# Side-chain preferences of an antibody Fv directed at ribosomal protein uL18

A tyrosine projecting from a β-strand, with a second tyrosine and a glutamine nearby, marked the site examined here. It belonged to the target, large ribosomal subunit protein uL18, and the binder was an antibody Fv. All structures and all changes in binding were computed, and none was measured.

Target sequence: MAAKRLTGRLRRKRRVRQKVQGTEGRPRLTVYRSLNHIYAQVINDRTGQTLAAASTLSKELQGKLKATGNSGAAQAVGELVAQKALERGIKKVVFDRNGFLYHGRIKKLAEAARQKGLEF

Starting design: VH: EVQLVQSGAEVKKPGASVKVSCKASGYTFTNYNMHWVRQAPGQGLEWIGGIIPSSGRTFYRRKFQGRVTMTADTSTSTVYMELSSLRSEDTAVYYCARVGDDNPMGLAYWGQGTLVTVSS VL: DVQVTQSPSSLSASVGDRVTITCRSSQSFDPDFLSLLISWYLHKPGKAPQLLIYEASKRASGVPDRFSGSGSGTDFTLTISSLQPEDFATYYCQQFNNNRITFGQGTKVEIK

The two are predicted to dock like this:
């Protein structure tokens, strides 16, 4: 019976795909990275509108980062995007690691956003 | 140094499928997203979708959802795009394109293009 | 859905002219961040598209300095300061958002 083999592992994989979509009430915090930069957006997936955004290139971080490709820079971006989201009344988000592994700069960004007050 | 080499031209009948390959070299394959863009005769550039090679996660233009499948083979550094239920309107040159070194949002490197002709 | 509206659809100009092409994003958010999402391309028949400008204003490697990009709010501009014969091509703006790419309709630049 092939249906009985839809184990917790397969169910968890399908749930992750479904949960990475954000809504107006719970938008999606997504991240992009390159070798030297990291970018974060909070997006309403129904409208495609960006509600908050930050990156290592943000004006608010100019002169505050010695390097842009490290965990410290990722922490700063996580704090900034969370601050911007909270200023707009957004507290609950769905985190989308965008296919990157949850460690290094991605993890640091997410932890900083949580510590600043975003729930996900 | 970065090279994207695509498979050769194809002639297909309506209702068939086509699978175009894009072999990458000169960089670490799993570090950069790949996109597919087409241009039909007399038309502009049209984004079809993209893939994150490290995870296999894909994003498709809604128009192609259900007809397109993109995959990546990390052992051969090759991405594939398969388009099914072909129509004459699918006649186009199909390009794979890789994101930039420091900007993951623009397409800096392009394959040579693959002409797909759909005719009776 | 993000829309990118490009104008004009075509233009004719002489060698040496200053040419301006405009691209408007339907998205009205932080213009500094929106600029990071904007790229410009040159496309000639029979050749792959070529990235000219990324992050609204940065020239890609090997692109002549007669090409420049700028942005104000949701409006973005590609300028060719002195049109050369090899600049006859179709130009596209492009916005990235939410892992998706949207191209403008294109602007065909014809040399008189």
């Amino acid at each position: 019976m092939a249906a009985k083999r839809l184990t917790g592992r397969l169910r968890r994989k399908r749930r992750v795909r479904q949960k990475v979509q954000g809504t107006e009430g719970r938008p999606r915090l997504t991240v992009y990275r390159s070798l030297n930069h990291i970018y974060a957006q909070v997006i309403n997936d129904r409208t495609g509108q960006t509600l908050a955004a930050a990156s290592t290139l943000s004006k608010e971080l100019q002169g505050k980062l010695k390097a842009t490709g490290n965990s410290g820079a990722a922490q700063a971006v996580g704090e900034l995007v969370a601050q911007k989201a909270l200023e707009r009344g957004i507290k609950k988000v769905v985190f989308d690691r965008n296919g990157f592994l949850y460690h290094g700069r991605i993890k640091k960004l997410a932890e900083a956003a949580r510590q600043k007050g975003l729930e996900f | 140094e970065v090279q994207l080499v695509q498979s050769g031209a194809e002639v297909k009948k309506p209702g068939a499928s086509v699978k175009v390959s894009c072999k990458a070299s000169g960089y670490t394959f799993t570090n950069y997203n790949m996109h597919w863009v087409r241009q039909a005769p007399g038309q502009g550039l049209e984004w079809i979708g993209g893939i994150i090679p490290s995870s296999g996660r894909t994003f498709y233009r809604r128009k192609f959802q259900g007809r397109v499948t993109m995959t990546a083979d990390t052992s051969t550094s090759t991405v594939y795009m398969e388009l099914s239920s072909l129509r004459s309107e699918d006649t186009a040159v199909y390009y794979c394109a890789r994101v930039g070194d420091d900007n993951p949002m623009g397409l800096a490197y392009w394959g040579q293009g693959t002409l797909v002709t759909v005719s009776s | 859905d993000v829309q990118v509206t490009q104008s004009p659809s075509s233009l004719s100009a002489s060698v040496g002219d200053r040419v301006t092409i405009t691209c408007r994003s339907s998205q009205s958010f932080d213009p500094d961040f929106l600029s990071l999402l904007i790229s410009w391309y040159l496309h000639k028949p029979g050749k792959a598209p070529q990235l000219l400008i990324y992050e609204a204003s940065k020239r890609a490697s090997g692109v002549p300095d007669r090409f420049s990009g700028s942005g104000s709010g949701t409006d973005f501009t590609l300028t060719i300061s002195s049109l050369q014969p090899e600049d006859f091509a179709t130009y596209y703006c492009q916005q990235f958002n939410n892992n998706r790419i949207t191209f403008g309709q294109g602007t065909k630049v014809e040399i008189k």

Numbering ran sequentially along each chain and followed no antibody scheme. In the starting model, that tyrosine, target Y39, lay against CDR-H3 and CDR-L1, while CDR-L3 met target Y32 and Q41. Each variant was built from the best design so far, called the baseline, and its edits were carried forward only where stated.

(1) With heavy-chain R57H/M105K and light-chain N98Q/N99F, predicted affinity fell far below the baseline. The variant could not be placed reliably, so its contacts were unknown. The original residues had supplied a salt bridge to target D96, packing against target Y32 and Y39, and hydrogen bonds to target R28 and N98, any of which might have been missed.

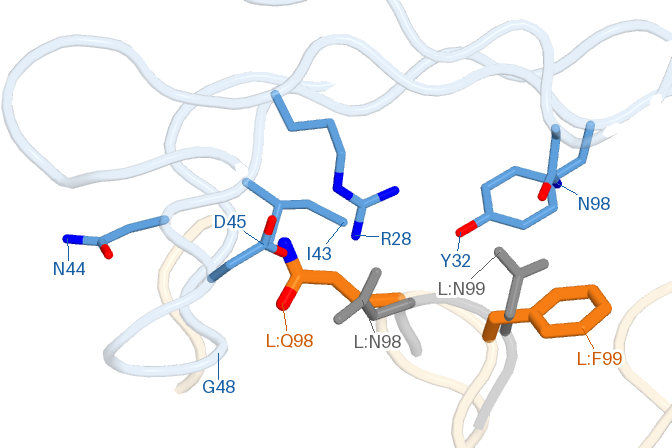
Light-chain N98Q/N99F overlaid on the earlier pose near target R28, Y32 and N98, with old side chains gray, new ones orange and target residues blue. Each close-up shows one of several predicted models, with close polar atoms joined by dashes; the text counts only contacts that most of the models share.

(2) For heavy-chain S55D/N103S with light-chain L36G, predicted binding improved, and this variant became the baseline. The leucine had rested on target Y39 and L57, which glycine only grazed, and both heavy-chain positions stayed marginal. The pose shifted, and heavy-chain D102 gained packing and a backbone-to-backbone hydrogen bond with target L35. Removing the leucine may have let the Fv settle differently, although that edit was not isolated.

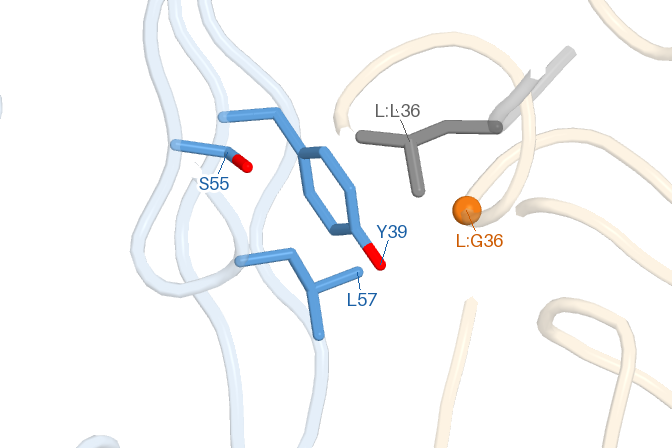
Light-chain L36G beside target Y39, S55 and L57.

(3) Taken as a pair, heavy-chain Y32H and light-chain F33M appeared to favor binding in the model, and both entered the baseline. The heavy-chain position made no stable contact before or after. Methionine kept the phenylalanine's contacts with target Y39 and Q41 but gave up target A53, A54 and S55, while light-chain D32 gained packing on target S58. A slimmer, flexible side chain perhaps fitted this sheet surface more easily.

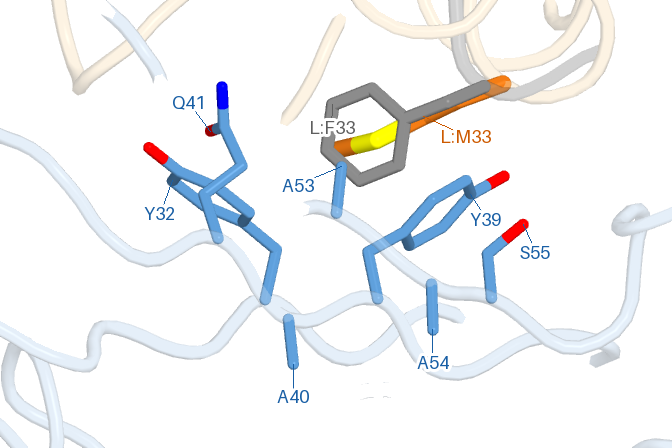
Light-chain F33M among target Y39, Q41, A53, A54 and S55.

(4) Relative to the baseline, heavy-chain G100A/S103N with light-chain M33F/G36L made the Fv a far poorer predicted binder. The restored phenylalanine regained target A53 and S55, and the leucine again lay on target Y39 and L57, while the edited heavy-chain residues contributed little contact. However, heavy-chain P104 and light-chain D30 and D32 lost packing, suggesting that bulk in CDR-L1 came at a cost elsewhere.

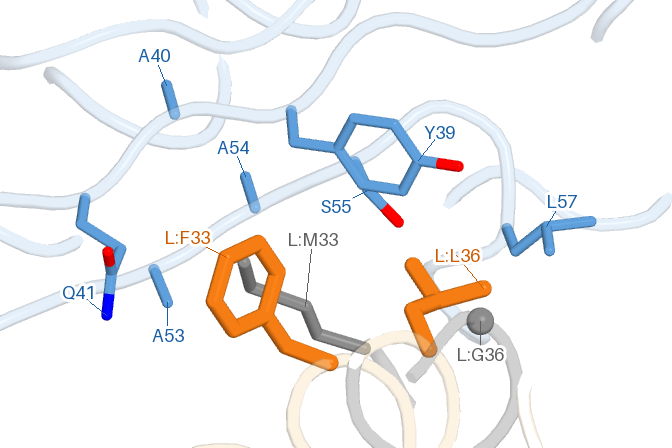
Light-chain M33F/G36L near target Y39, Q41, S55 and L57.

(5) In the light-chain F29P/G36A variant, the modelled association was much weaker than in the baseline. Phenylalanine had spanned target Q41, T50 and A53, whereas proline reached only T50 and may also have constrained the loop. Alanine gained packing on target Y39, but heavy-chain D102 ceased to pack against target L35.

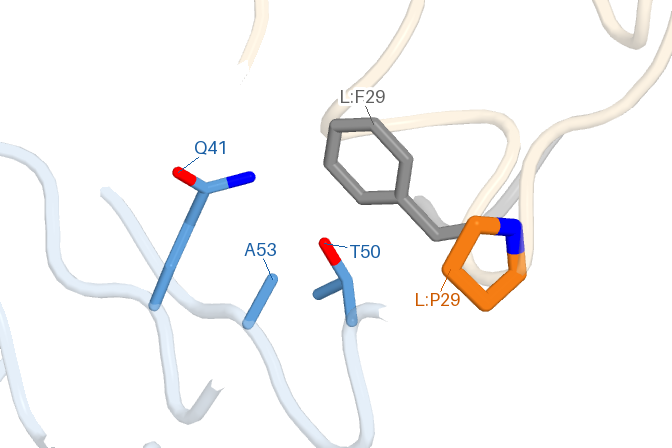
Light-chain F29P beside target Q41, T50 and A53.

(6) Light-chain S35D/G36D/E55D/F96M was predicted to disfavor complex formation strongly. No dependable pose emerged. In the baseline, light-chain E55 had hydrogen-bonded to target S34, and light-chain F96 had leaned on target Y32. Besides altering both, the edits would have put carboxylates beside hydrophobic target L57, plausibly a poor setting for charge.

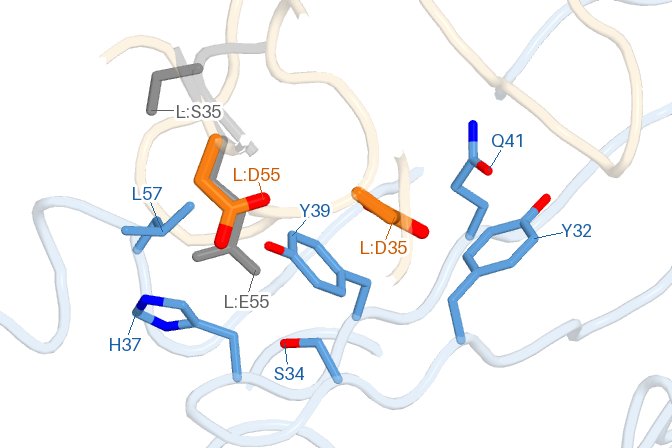
Light-chain E55D/S35D overlaid on the earlier pose near target S34, Y39 and L57.

(7) With heavy-chain G56M and light-chain K58L, predicted affinity roughly matched the baseline, which was retained. The heavy-chain position lost a glancing contact with target R17, and the light-chain position, formerly brushing target N36 and H37, brushed only N36. Both seemed too peripheral for added hydrophobic surface to matter.

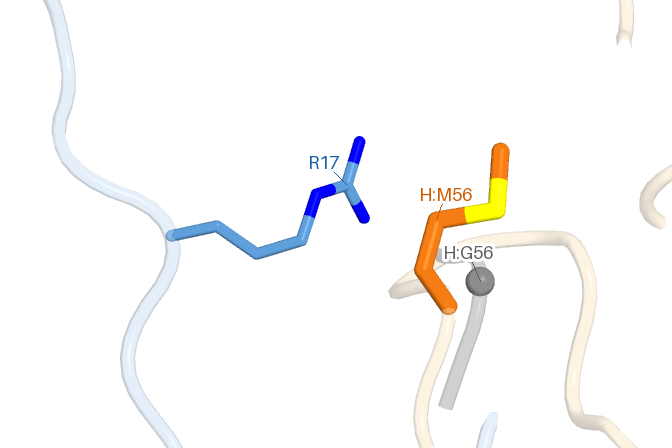
Heavy-chain G56M near target R17.

(8) For light-chain F29Y/M33S/N98F, predicted binding deteriorated sharply. In a shifted pose, the new phenylalanine spread across the target strands bearing Y32 and Y39, but forfeited the asparagine's hydrogen bond to target R28. The new tyrosine left target Q41 and A53 for L51 and R88, and serine abandoned target Y39 and Q41 for A53 and S58. Broad new contact apparently did not repay these losses.

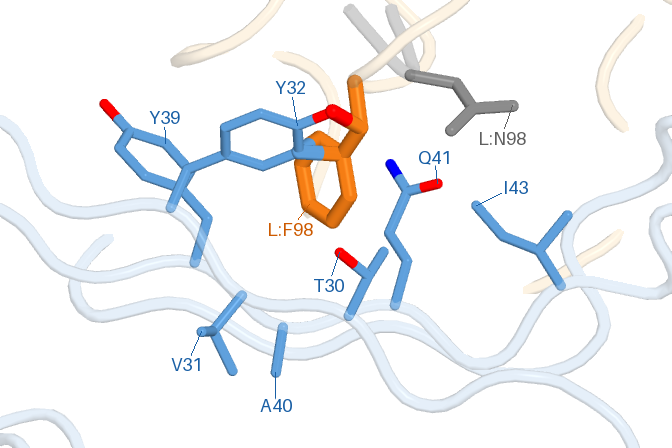
Light-chain N98F among target T30, Y32, Y39, Q41 and I43.

(9) Taken together, heavy-chain D55T and light-chain M33Y appeared to disfavor binding in the model. Threonine preserved a backbone hydrogen bond to target R17. Tyrosine kept target Y39 and Q41 and added A53, A54 and S55, reproducing the earlier phenylalanine's footprint. The contacts alone did not explain the decline, though it again hinted that a ring suited this position less well than methionine.

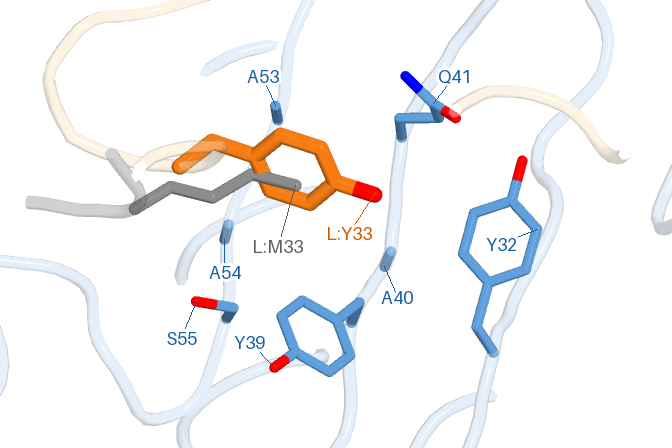
Light-chain M33Y among target Y39, Q41, A53, A54 and S55.

(10) Heavy-chain D102K/M105F with light-chain K58N/N97H made the Fv a better predicted binder, and the set was carried forward. Lysine held target L35 as aspartate had, through packing and a main-chain hydrogen bond that required no particular charge. Phenylalanine took the methionine's place against target Y32 and Y39, where aromatic packing may have helped. The light-chain edits surrendered faint contacts with target N36 and H37 and a hydrogen bond to target Q41. Elsewhere, heavy-chain I52 and P104 gained packing on target N98 and F100, respectively. No single edit could be credited.

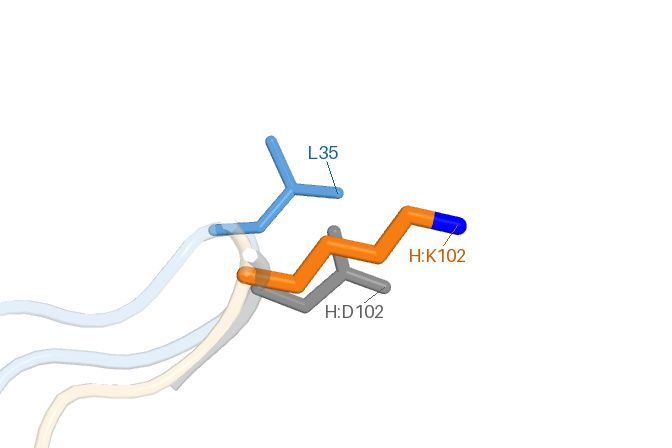
Heavy-chain D102K beside target L35.

(11) In the variant combining heavy-chain S54A/F105V with light-chain D30F/D32N, the computed association was far weaker than in the new baseline. Valine, presumably too short, lost target Y32 and Y39, while alanine, like serine, only skimmed target G99. The light-chain edits gave up packing on target A53, S58 and K59, along with a hydrogen bond to the K59 backbone. Both chains thus lost contacts at once.

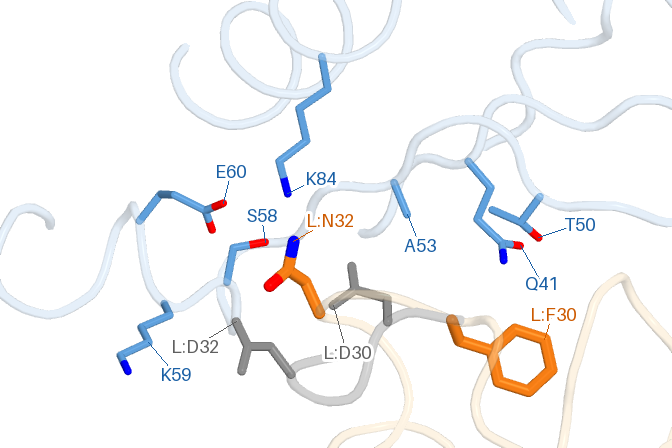
Light-chain D30F/D32N near target T50, A53, S58 and K59.

(12) Heavy-chain I52H with light-chain D30W/F96I seemed, in the model, to disfavor complex formation greatly. Histidine retained target N98, and tryptophan kept target A53 while adding T50, but isoleucine lost the phenylalanine's contact with target Y32. The pose moved, and light-chain N99 also lost packing and a hydrogen bond to that tyrosine. Either the bulky tryptophan or the missing ring might have driven the movement.

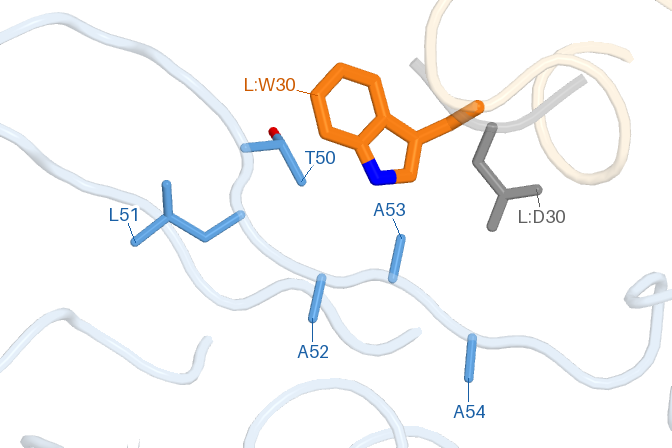
Light-chain D30W beside the target stretch from T50 to A54.

(13) With heavy-chain S54A and light-chain G36K, predicted affinity dropped steeply. Alanine now packed on target G99 and lysine on target L57, where their predecessors had made only faint contact. Yet light-chain D32 lost its packing on target S58 and its hydrogen bond to the target K59 backbone, and heavy-chain P104 left target F100. As with leucine, a side chain at light-chain position 36 may have displaced neighboring contacts.

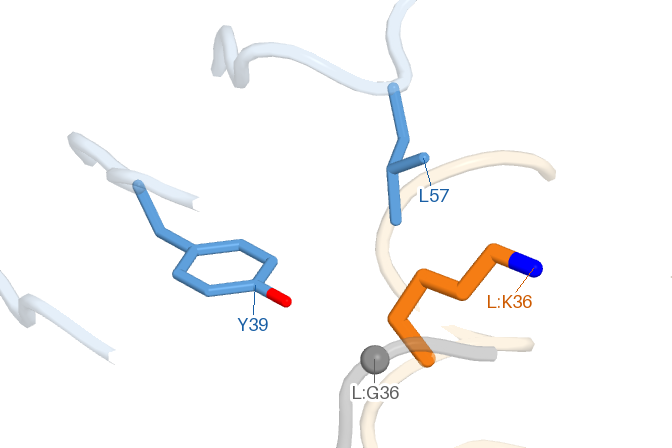
Light-chain G36K beside target Y39 and L57.

(14) For heavy-chain I52A/F105N with light-chain M33L/E55D, predicted binding worsened severely. The pose was too uncertain for new contacts to be read. The replaced residues had packed on target N98, Y32, Y39 and Q41, among others, and had hydrogen-bonded to target S34 and Y39. Disturbing several partners of target Y39 together was a plausible cause.

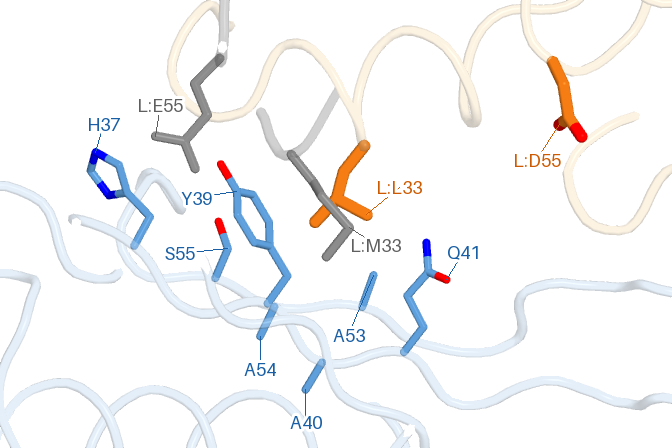
Light-chain M33L/E55D overlaid on the earlier pose near target H37, Y39, Q41 and A53.

(15) Taken as a set, heavy-chain K102M and light-chain M33L/F96I/N99Y appeared to disfavor modelled binding markedly. Methionine preserved the contacts with target L35, and tyrosine added a hydrogen bond to target D96. However, leucine lost target Y39, and isoleucine again failed to engage target Y32. Losses at these target tyrosines probably outweighed the gains.

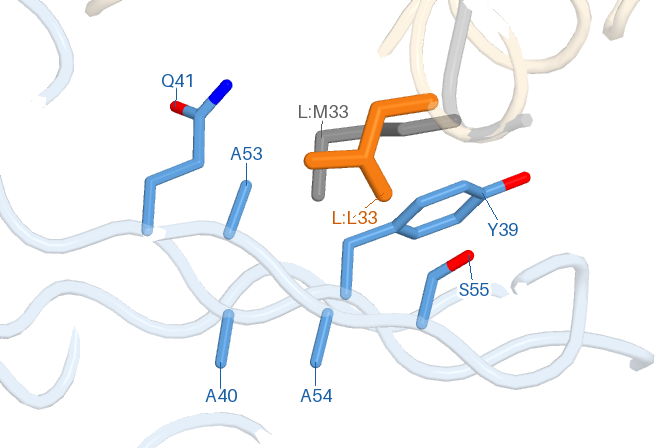
Light-chain M33L among target Y39, Q41, A53 and S55.

The best design overall was variant 10, which was predicted to bind far better than the start. It carried heavy-chain Y32H/S55D/D102K/N103S/M105F and light-chain F33M/L36G/K58N/N97H.

Final design: VH: EVQLVQSGAEVKKPGASVKVSCKASGYTFTNHNMHWVRQAPGQGLEWIGGIIPSDGRTFYRRKFQGRVTMTADTSTSTVYMELSSLRSEDTAVYYCARVGDKSPFGLAYWGQGTLVTVSS VL: DVQVTQSPSSLSASVGDRVTITCRSSQSFDPDMLSGLISWYLHKPGKAPQLLIYEASNRASGVPDRFSGSGSGTDFTLTISSLQPEDFATYYCQQFHNNRITFGQGTKVEIK

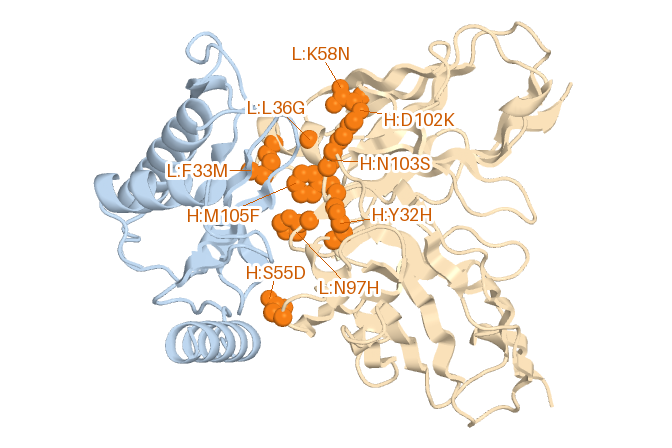
The final complex, with the target pale blue, the binder pale orange and side chains differing from the start as orange spheres.

Because edits always came in groups, the preferences at single positions remained inferences. The predictions favored nonpolar cover for target Y32 and Y39, supplied by phenylalanine at heavy-chain 105 and light-chain 96 and by flexible methionine at light-chain 33. They also favored glycine at light-chain 36, with light-chain F29, D30 and D32 retained along target T50, A53 and K59. Around this core, heavy-chain R57 formed a salt bridge with target D96, and light-chain E55, N98 and N99 provided hydrogen bonds. Heavy-chain I52 and P104 added packing, and heavy-chain 102 bonded to the target L35 backbone with every side chain tried.

The predictions argued against short or polar residues at heavy-chain 105 and against removing the ring at light-chain 96. In CDR-L1, they disfavored aromatics at light-chain 30 or 33, serine or leucine at 33, and every replacement tried for glycine at 36. Extra contact from a larger side chain was a poor guide to predicted affinity, which tended to fall when established contacts were lost in exchange.